The target is a YheC/YheD family protein from Paenibacillus.

Target sequence: MKSGKKRRHRISDKWAKTNALLGDKGLRLYIPQTRRFSQYTLRSMLEAYGMVYVKPVRGSLGRGVMRVEREAGGGYAYQLGSNRRSFGSFDACHLAIKRDIAGKSYLVQRGIHLLKYEGRAFDLRVVVQKSPSGGFEATGTVARVSYPGKIVTNGSQGGTILPADQVLQPHVGSGQKDAMIAHLERIGIQTIRQLRRRYPGMVEIGLDIAIDSQLRPWILEVNTTPDHCPFAILQDQTMIRRIIHYGRQYGVTYRLNCNKAKTVL

Starting nanobody (VHH) sequence: EVQLVESGGGLVQAGGSLRLFCAASGFTFSDYGMAWLRQAPGKRREWVALIFLGIGPIYAKSVKDRFTISRDNAKNTVSLQMNSLKPEDTAIYFCAKFTLFKPDNGLSWGQGTQVTVSS

Co-folded model of the target and the binder:
């Protein structure tokens, strides 16, 4: 019997989570094409999209994530962390990526060109939790702005945490900002409902959502044990208090070690 | 040319129901989100209900549980079922296409249909 504390269940397999979400026909519209990494899938997806992300099936904190792209002059490049390498041919690029993968399981995912805030790419973290009144509610939305030169927004890689309102303001009208946030919240609620079909005990998720230049949202990743520190370091403490309150209602106490992310660019 | 034609408005007593329709043409309907907005006399136009691609609808707090937005991609129509109508629901109702959440006049909407709710 649970007596006041319950550990969150980590689902680390990104491929399994992606496949679970693809079972919802509506959510498919918001999921970038994702395939298991191979020479064939890398080539075909680069031909289709020009830019893709190669990321480990299992992993966290943006570790091992590579951005791979075709260059205008006919070459190829990939970036791992801050290290960018260029190649004259696909085969040379693929071999270099294969060496960095080192036999581990990876995915290739359609690359989404992220909106920028003051020249830096950002995505949005949306937290969805089991509500005390039943059902699920979105309890927080926050922006994660990439460190200059990095291809990920994670705070552990030098990313900066900003209020979602602040980074969205240059891109949307003031009246449309609330509708966009509401749209992301609804995507989040539908996402956890779909994941619960395979993982019925799930009580919270953190979605990493990109917005493209057409203001279309894309689910980049779903975290089943999200780190709530991004909300704890904001000046406005309303979202983190709600997140903690909701977690307590299903017996989760968070350990917030918040020393890796910044709130100033 | 984008065209949105609203219909189904009229006079109704408080507590009554109406169903509004919007016929859409001039764009690939299934690629866009749709909305109902309304404008009461002397007030700003406000959103009432939104329906996005593949995601459940969103309602303004004032109409939640009373209004239902739906779409038919085969017929290129959006509808708004309005139940338990109140005098404060009196407004011109507009159907709108979301092209991109742009701050300019990227929204397209029709001429509107009048809904009047008598006490």
């Amino acid at each position: 019997m649970k007596s006041g504390k319950k550990r969150r269940h980590r689902i680390s397999d990104k491929w399994a989570k992606t496949n679970a979400l693809l079972g919802d026909k509506g959510l498919r519209l918001y999921i970038p094409q994702t395939r298991r990494f191979s020479q064939y899938t890398l080539r075909s997806m680069l031909e289709a999209y020009g830019m893709v992300y190669v990321k480990p099936v299992r992993g966290s904190l943006g570790r091992g994530v590579m951005r791979v792209e075709r260059e205008a002059g006919g070459g190829y490049a990939y970036q791992l962390g801050s290290n960018r390498r260029s190649f004259g041919s696909f085969d040379a690029c693929h071999l270099a990526i294969k060496r960095d993968i080192a036999g581990k399981s990876y995915l290739v995912q359609r690359g989404i060109h992220l909106l920028k805030y003051e020249g830096r790419a950002f995505d949005l973290r949306v937290v969805v939790q089991k509500s005390p009144s039943g059902g699920f509610e979105a309890t927080g939305t926050v922006a994660r702005v990439s460190y200059p030169g990095k291809i990920v927004t994670n705070g552990s890689q030098g990313g900066t945490i900003l209020p979602a309102d602040q980074v969205l303001q240059p891109h949307v009208g003031s009246g449309q900002k609330d509708a966009m946030i509401a749209h992301l919240e609804r995507i989040g609620i539908q996402t956890i409902r779909q994941l619960r079909r395979r993982y019925p005990g799930m009580v919270e998720i953190g979605l990493d959502i990109a917005i493209d230049s057409q203001l279309r949202p894309w689910i980049l990743e779903v975290n089943t044990t999200p780190d709530h520190c991004p909300f704890a370091i904001l000046q406005d403490q309303t979202m983190i208090r709600r997140i903690i309150h909701y977690g307590r209602q299903y017996g989760v106490t968070y350990r917030l070690n918040c020393n890796k992310a910044k709130t100033v660019l | 040319e984008v065209q949105l034609v609203e219909s189904g408005g009229g006079l109704v007593q408080a507590g009554g129901s109406l169903r509004l329709f919007c016929a859409a043409s001039g764009f690939t309907f299934s690629d866009y989100g749709m909305a109902w907005l309304r404008q009461a006399p002397g007030k700003r136009r406000e959103w009432v209900a939104l329906i996005f691609l593949g995601i459940g609808p969103i309602y303004a707090k004032s109409v939640k549980d009373r209004f239902t937005i739906s779409r038919d991609n085969a017929k290129n129509t959006v509808s708004l079922q309005m139940n338990s109508l109140k005098p404060e629901d009196t407004a011109i109702y507009f159907c709108a296409k979301f092209t991109l959440f742009k701050p300019d006049n990227g929204l397209s909407w029709g001429q509107g249909t009048q809904v009047t709710v008598s006490s």

All structures and binding effects described here are computed predictions, and none has been measured in an experiment.

What is the predicted binding outcome of I55V, in the binder's CDR2, with residues numbered sequentially along each chain? An improvement. I55 rests against target Y30, R186, I187 and Q190. Valine, one carbon smaller, gives up Y30 and keeps the other three, while binder F52 gains contact with target A182 and R186. Perhaps the smaller hydrophobic group lets CDR2 settle closer to that helix. This mutant becomes the parent sequence, the best design so far, on which further replacements are made and against which they are judged.

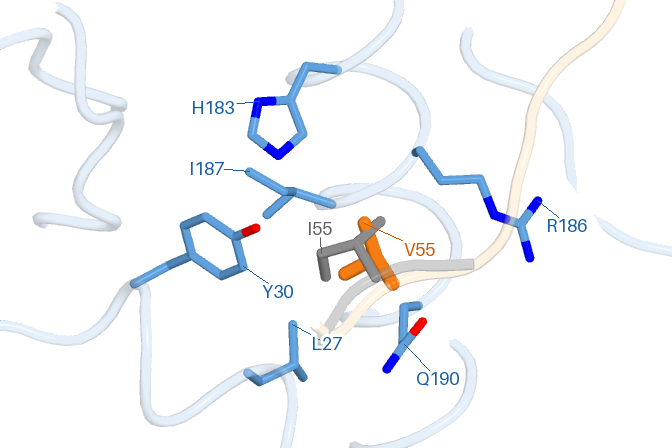
I55V, with the old side chain in gray, the new one in orange, and target residues including Y30, R186, I187 and Q190 in blue. Dashes in these pictures mark polar contacts in a single prediction; a bond that most other predictions lack is treated as absent in the text.

Is G54F, next door in CDR2, an upgrade over the parent sequence for binding? No, it is predicted to be a large downgrade. Binder G54 hydrogen bonds through its backbone to target Q190, and with phenylalanine there the nanobody cannot be placed reliably on the target. Glycine fits tight spaces and allows backbone angles that other residues resist, so the ring may either crowd the site or distort the loop.

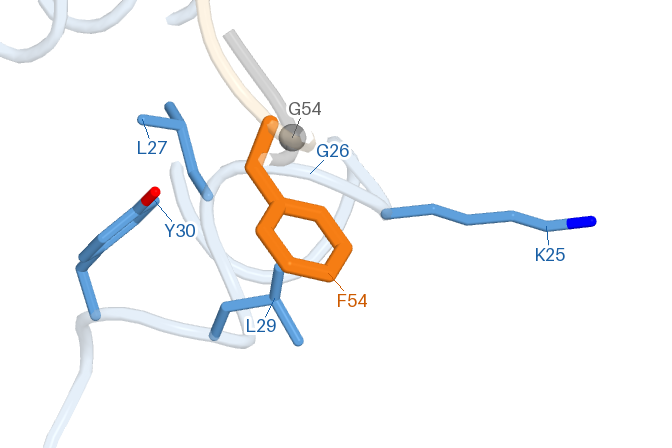
G54F laid onto the parent's pose, near target G26, L27, L29 and Y30.

Would you expect the G54Y mutant to improve on the parent sequence? The prediction is a long step backward. Tyrosine adds a hydroxyl to the ring and could in principle make a hydrogen bond of its own. Yet where glycine has its backbone bond to target Q190, this mutant has no dependable bound arrangement, which suggests that a polar tip cannot make up for a problem of shape.

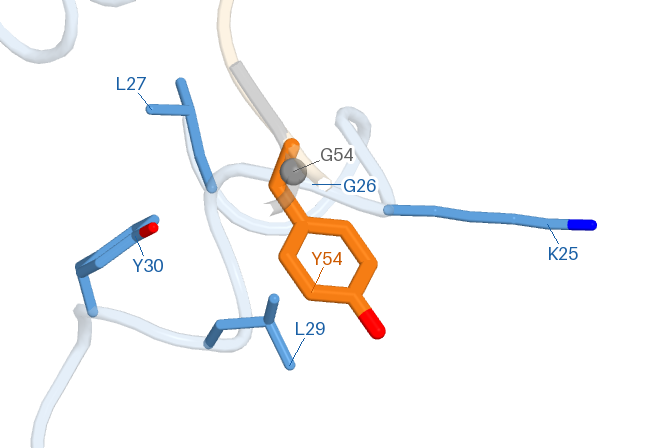
G54Y laid onto the parent's pose, beside target G26, L27, L29 and Y30.

Does L53D, also in CDR2, compromise recognition of the target? Yes, modelled recognition is severely compromised. Binder L53 makes a backbone hydrogen bond to target Y30, and the aspartate mutant finds no convincing position on the target. Aspartate has the same backbone atoms to offer, so the trouble probably lies in the side chain: a charge is costly to shield from water beside the largely nonpolar target L29 and Y30.

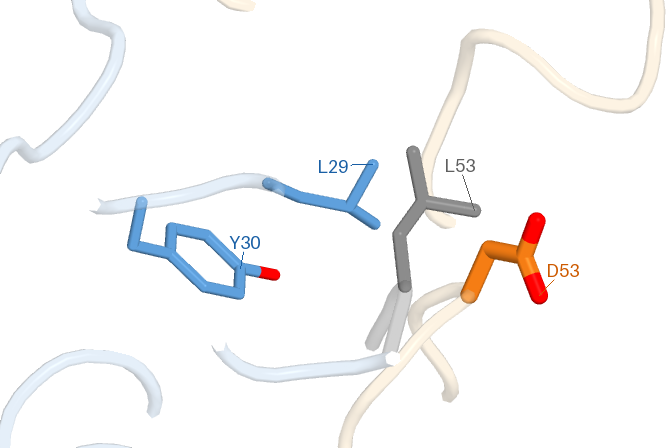
L53D with target L29 and Y30.

Judge the L53F mutant: does predicted binding to the target drop? Yes, it drops, though less steeply than with aspartate. Phenylalanine preserves the backbone bond to target Y30 and even adds packing against target L29, so the contacts do not explain the loss. An extra contact is no guarantee of a better design, and leucine stays.

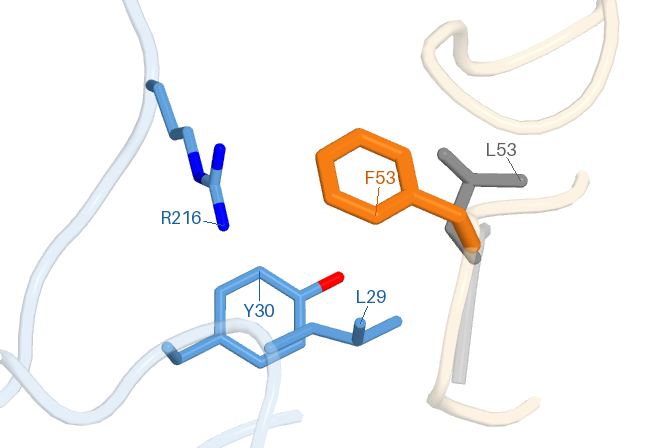
L53F with target L29, Y30 and R216.

What happens to binding with P57D in CDR2 and L100K in CDR3 together? A large reduction is predicted. Binder position 57 only grazes target R186, whether proline or aspartate. L100 lies against target H183 and shares a backbone-to-backbone hydrogen bond with target R216, whereas lysine holds no lasting contact. Binder P103 also leaves target Q214, although V55 picks up target Y30. A loosened CDR3 is a plausible cause, but removing a proline may also make CDR2 too flexible, and the pair cannot separate these effects. Neither replacement is kept.

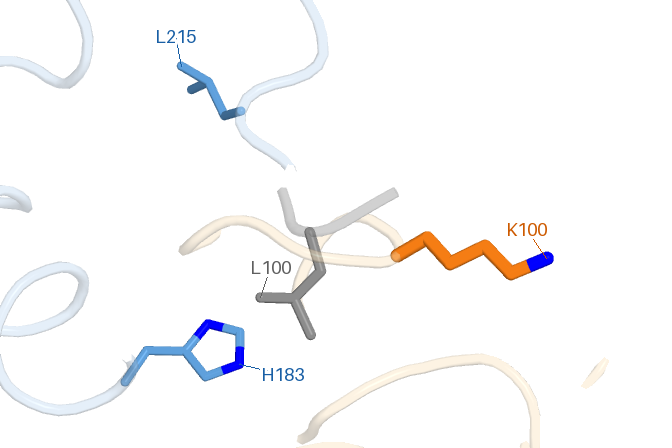
L100K with target H183 and L215.

Is G54M an upgrade over the parent sequence? No, computed binding is far worse. Methionine is flexible and has no ring, yet once again glycine's backbone bond to target Q190 gives way to a complex with no trustworthy geometry. The difficulty at binder position 54 thus seems to extend beyond aromatic side chains.

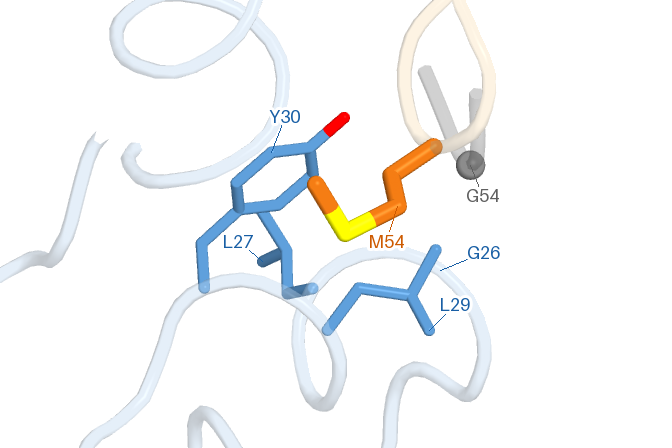
G54M laid onto the parent's pose, near target G26, L27, L29 and Y30.

Can you tell me whether F52Y in CDR2, paired with P103A in CDR3, is predicted to improve on the parent sequence? No, it is a big step backward. Binder F52 covers target A182, H183 and R186, while tyrosine retains only H183. P103 sits against target Q214, while alanine merely brushes target Q176. Elsewhere in the binder, F101 gains target H183 and P217, and L100 loses its packing on H183. The hydroxyl may fit poorly against the helix, or CDR3 may need the stiffness of proline, but neither replacement can be blamed alone. Both are dropped.

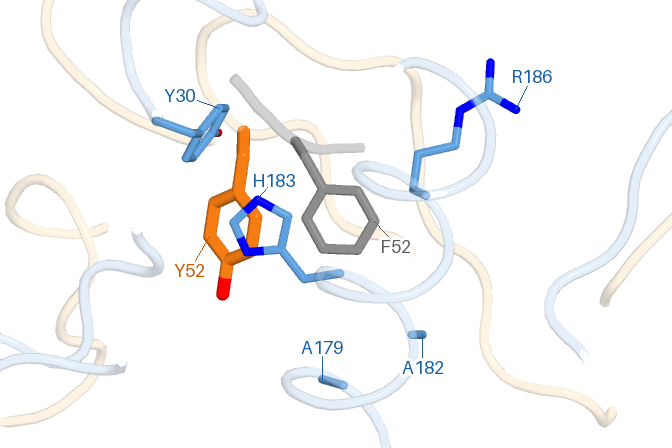
F52Y with target Y30, A179, A182, H183 and R186.

Does V55N compromise recognition of the target? Yes, and the predicted damage is large. Binder V55 nestles among target R186, I187 and Q190, and with asparagine no reliable complex emerges. Asparagine is close to valine in size, but its amide needs hydrogen-bond partners. Since isoleucine and valine both pack here, this spot probably prefers a nonpolar group against I187 and the carbon stems of its neighbours.

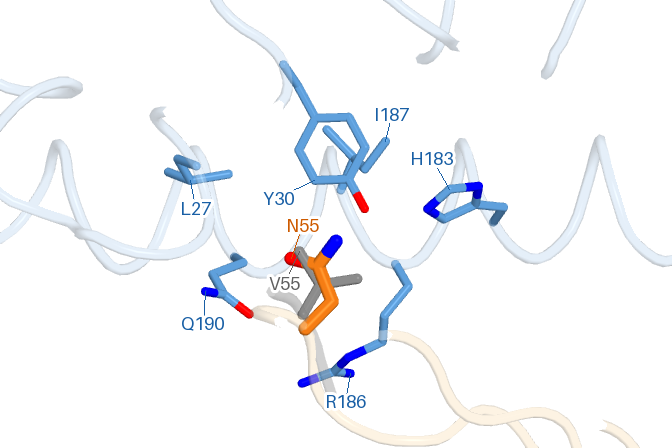
V55N laid onto the parent's pose, among target Y30, R186, I187 and Q190.

Judge the mutant carrying both L53V and G54V: does binding drop? Yes, it is expected to drop sharply. The parent's backbone at these positions bonds to target Y30 and Q190, while the mutant cannot be positioned with any certainty. Valine branches close to the backbone and restricts its angles, which may not suit this loop. That agrees with the other replacements of G54, although L53V could contribute too.

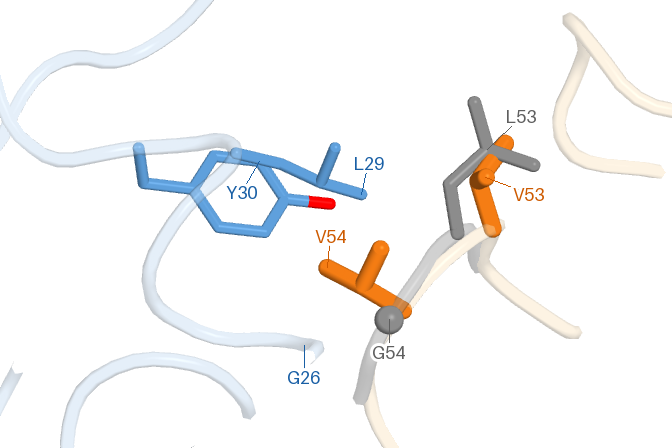
L53V and G54V laid onto the parent's pose, near target G26, L29 and Y30.

What is the binding outcome of L53D combined with F101N in CDR3? A large predicted reduction. In the parent sequence both residues meet target Y30, L53 through its backbone and F101 by packing, and F101 also leans on target R216. With both made polar, the nanobody has no well-defined seat. L53D does as much by itself, so we learn little about F101N, and the parent sequence still carries only I55V.

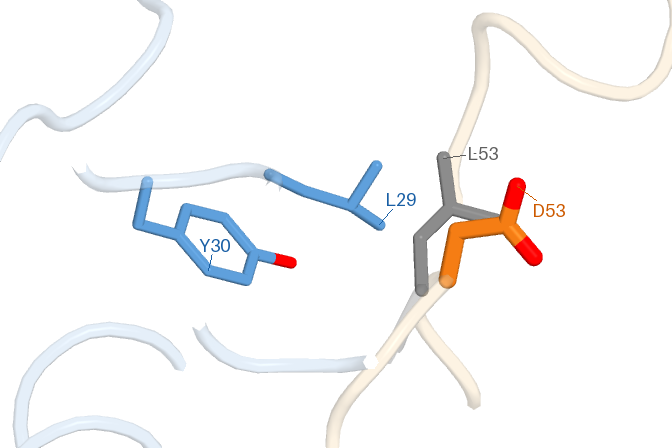
L53D, from the mutant that also carries F101N, with target L29 and Y30.

Is L50Y in CDR2, together with F98Y in CDR3, an upgrade over the parent sequence? Yes, it is an upgrade in predicted binding. Binder position 50 touches target A179 as either residue. F98 hardly reaches target Q176, but Y98 both packs against target H183 and hydrogen bonds to it. The nanobody shifts on the target, and binder L100, F101 and P103 lose their packing with target H183, R216 and Q214, respectively. Tyrosine offers histidine both a ring and a polar partner, which may outweigh those losses, but the credit belongs to the pair. Both replacements enter the parent sequence.

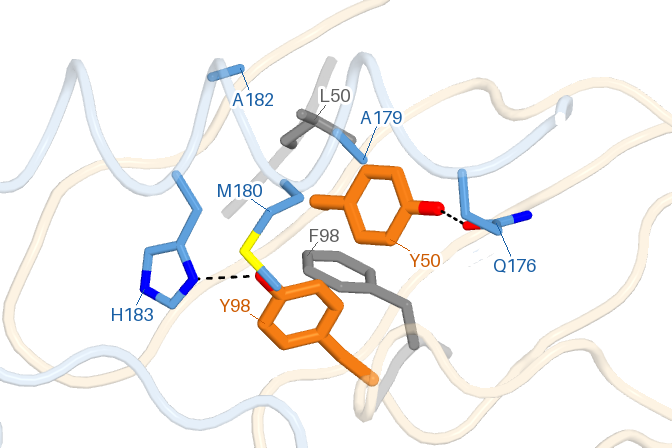
L50Y and F98Y with target Q176, A179, M180 and H183.

Would you say that T99P, in CDR3, improves on this parent sequence? Yes, and the predicted improvement is large. Threonine only skims target Q214 and L215, whereas proline packs against target M180 and L215. Its neighbours in the binder gain as well: Y50 reaches target Q176, K97 makes a backbone hydrogen bond to that same residue, and Y98 meets target M180. Proline's nonpolar ring probably suits the methionine and leucine, and its rigid backbone may hold the loop in a shape that fits. T99P is carried forward.

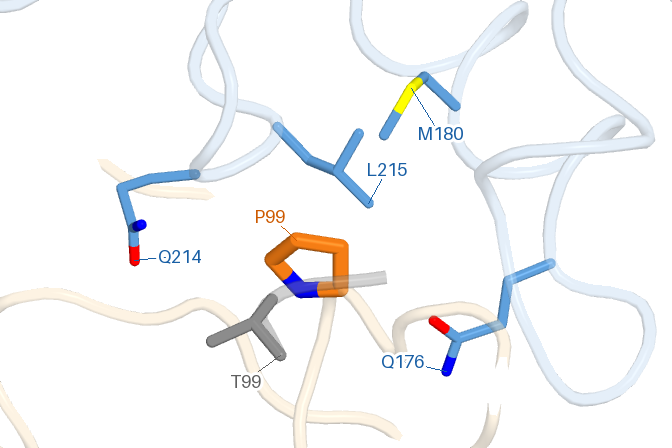
T99P with target Q176, M180, Q214 and L215.

Does Y50F compromise recognition of the target? No, modelled recognition is essentially unaffected. Either ring lies against target Q176 and A179, so the hydroxyl at binder position 50 appears to add little. With no clear gain from the replacement, the parent sequence keeps tyrosine.

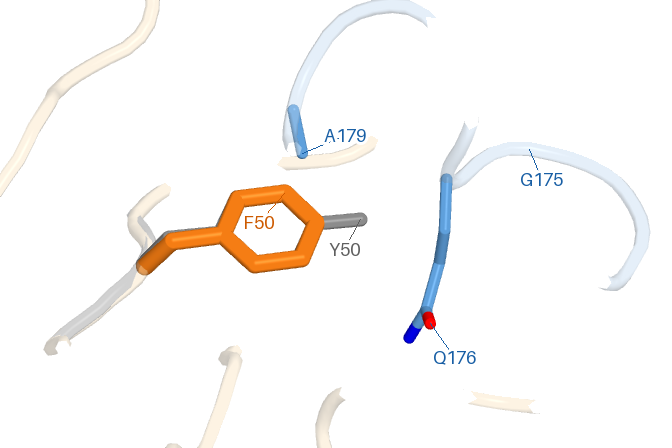
Y50F with target G175, Q176 and A179.

Judge the CDR3 mutant with K97Q and D104Q: does predicted binding drop? No, it holds about steady. Binder position 97 keeps its hydrogen bond to target Q176, as one might expect of a bond made through the backbone. At position 104, glutamine bonds to target S174 just as aspartate does. Neither contact seems to need a charge, at least when both charges go together, and the parent sequence stays as it is.

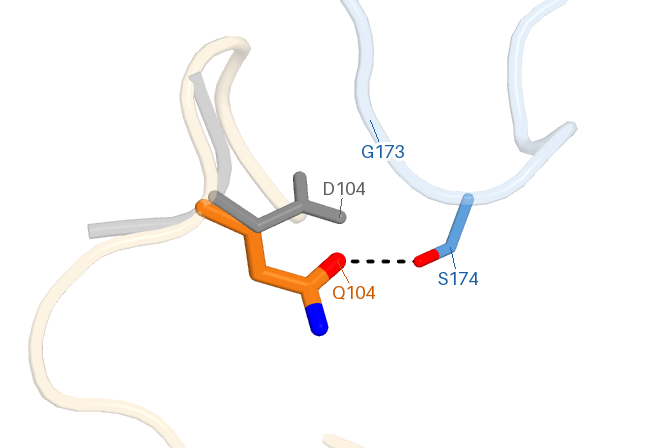
D104Q with target G173 and S174.

What is the binding outcome of Y50L together with L53D? A large reduction is computed. Leucine at binder position 50 keeps target A179 but loses Q176, and aspartate at 53 touches target L29 without making the backbone bond to Y30. The nanobody shifts, so that F52 leaves target R186, and K97 and Y98 lose their hydrogen bonds to target Q176 and H183. Its earlier showing makes L53D the likelier culprit, though losing the ring at 50 may add to the cost. Neither replacement is kept.

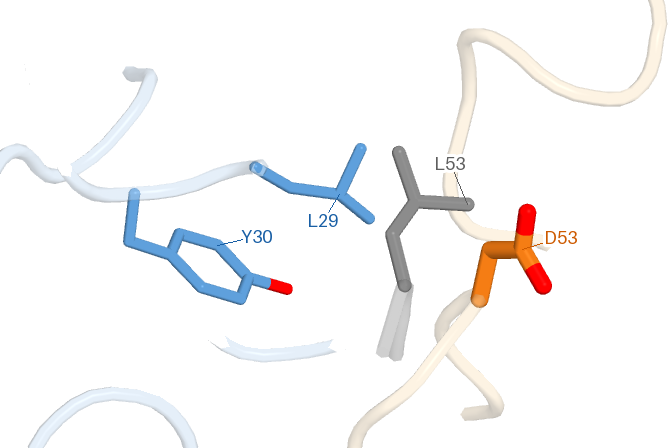
L53D, from the mutant that also carries Y50L, with target L29 and Y30.

The best design overall therefore carries L50Y, I55V, F98Y and T99P. It is predicted to bind far better than the starting nanobody, and its interface is modelled with confidence.

Final sequence: EVQLVESGGGLVQAGGSLRLFCAASGFTFSDYGMAWLRQAPGKRREWVAYIFLGVGPIYAKSVKDRFTISRDNAKNTVSLQMNSLKPEDTAIYFCAKYPLFKPDNGLSWGQGTQVTVSS

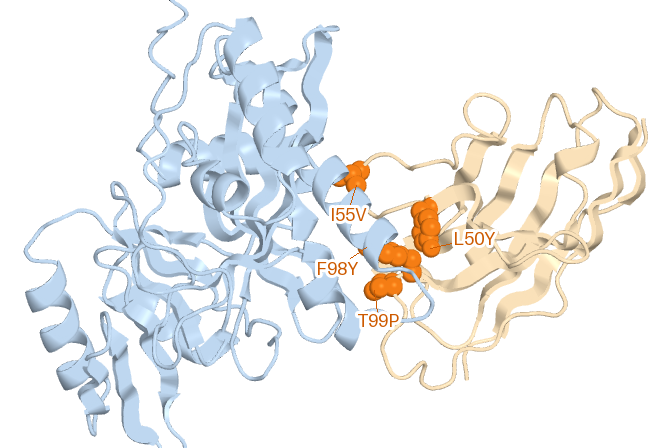
The whole final complex, with the target in pale blue, the binder in pale orange, and the side chains that differ from the start as orange spheres.

So what does this target want from a binder? The predictions favor a largely nonpolar CDR2 laid along the target helix that runs through A179 to Q190. In the binder, that means an aromatic ring at 50, with or without a hydroxyl, phenylalanine at 52, and a compact hydrophobic residue at 55, where valine does better than isoleucine. Binder I58 adds packing against target A182 and R186, though no mutant tests it. Leucine at 53 and glycine at 54 are favored over every alternative tried, and their backbones bond to target Y30 and Q190.

In CDR3, the predictions favor proline at 99 against target M180 and L215, and tyrosine at 98, tested only alongside L50Y, against target H183. The rest of that loop spreads over neighbouring surface in the final design: L100 meets target G173 and Q176, F101 meets target Q214 and L215, and K102 runs along target Q169 to V172. Binder positions 97 and 104 supply hydrogen bonds and together accept glutamine. What the predictions disfavor is replacing G54 with a bulky or branched residue, putting aspartate or, less severely, phenylalanine at 53, and placing a polar amide at 55. The pairs P57D with L100K and F52Y with P103A are also predicted to be costly in the setting where they are tried.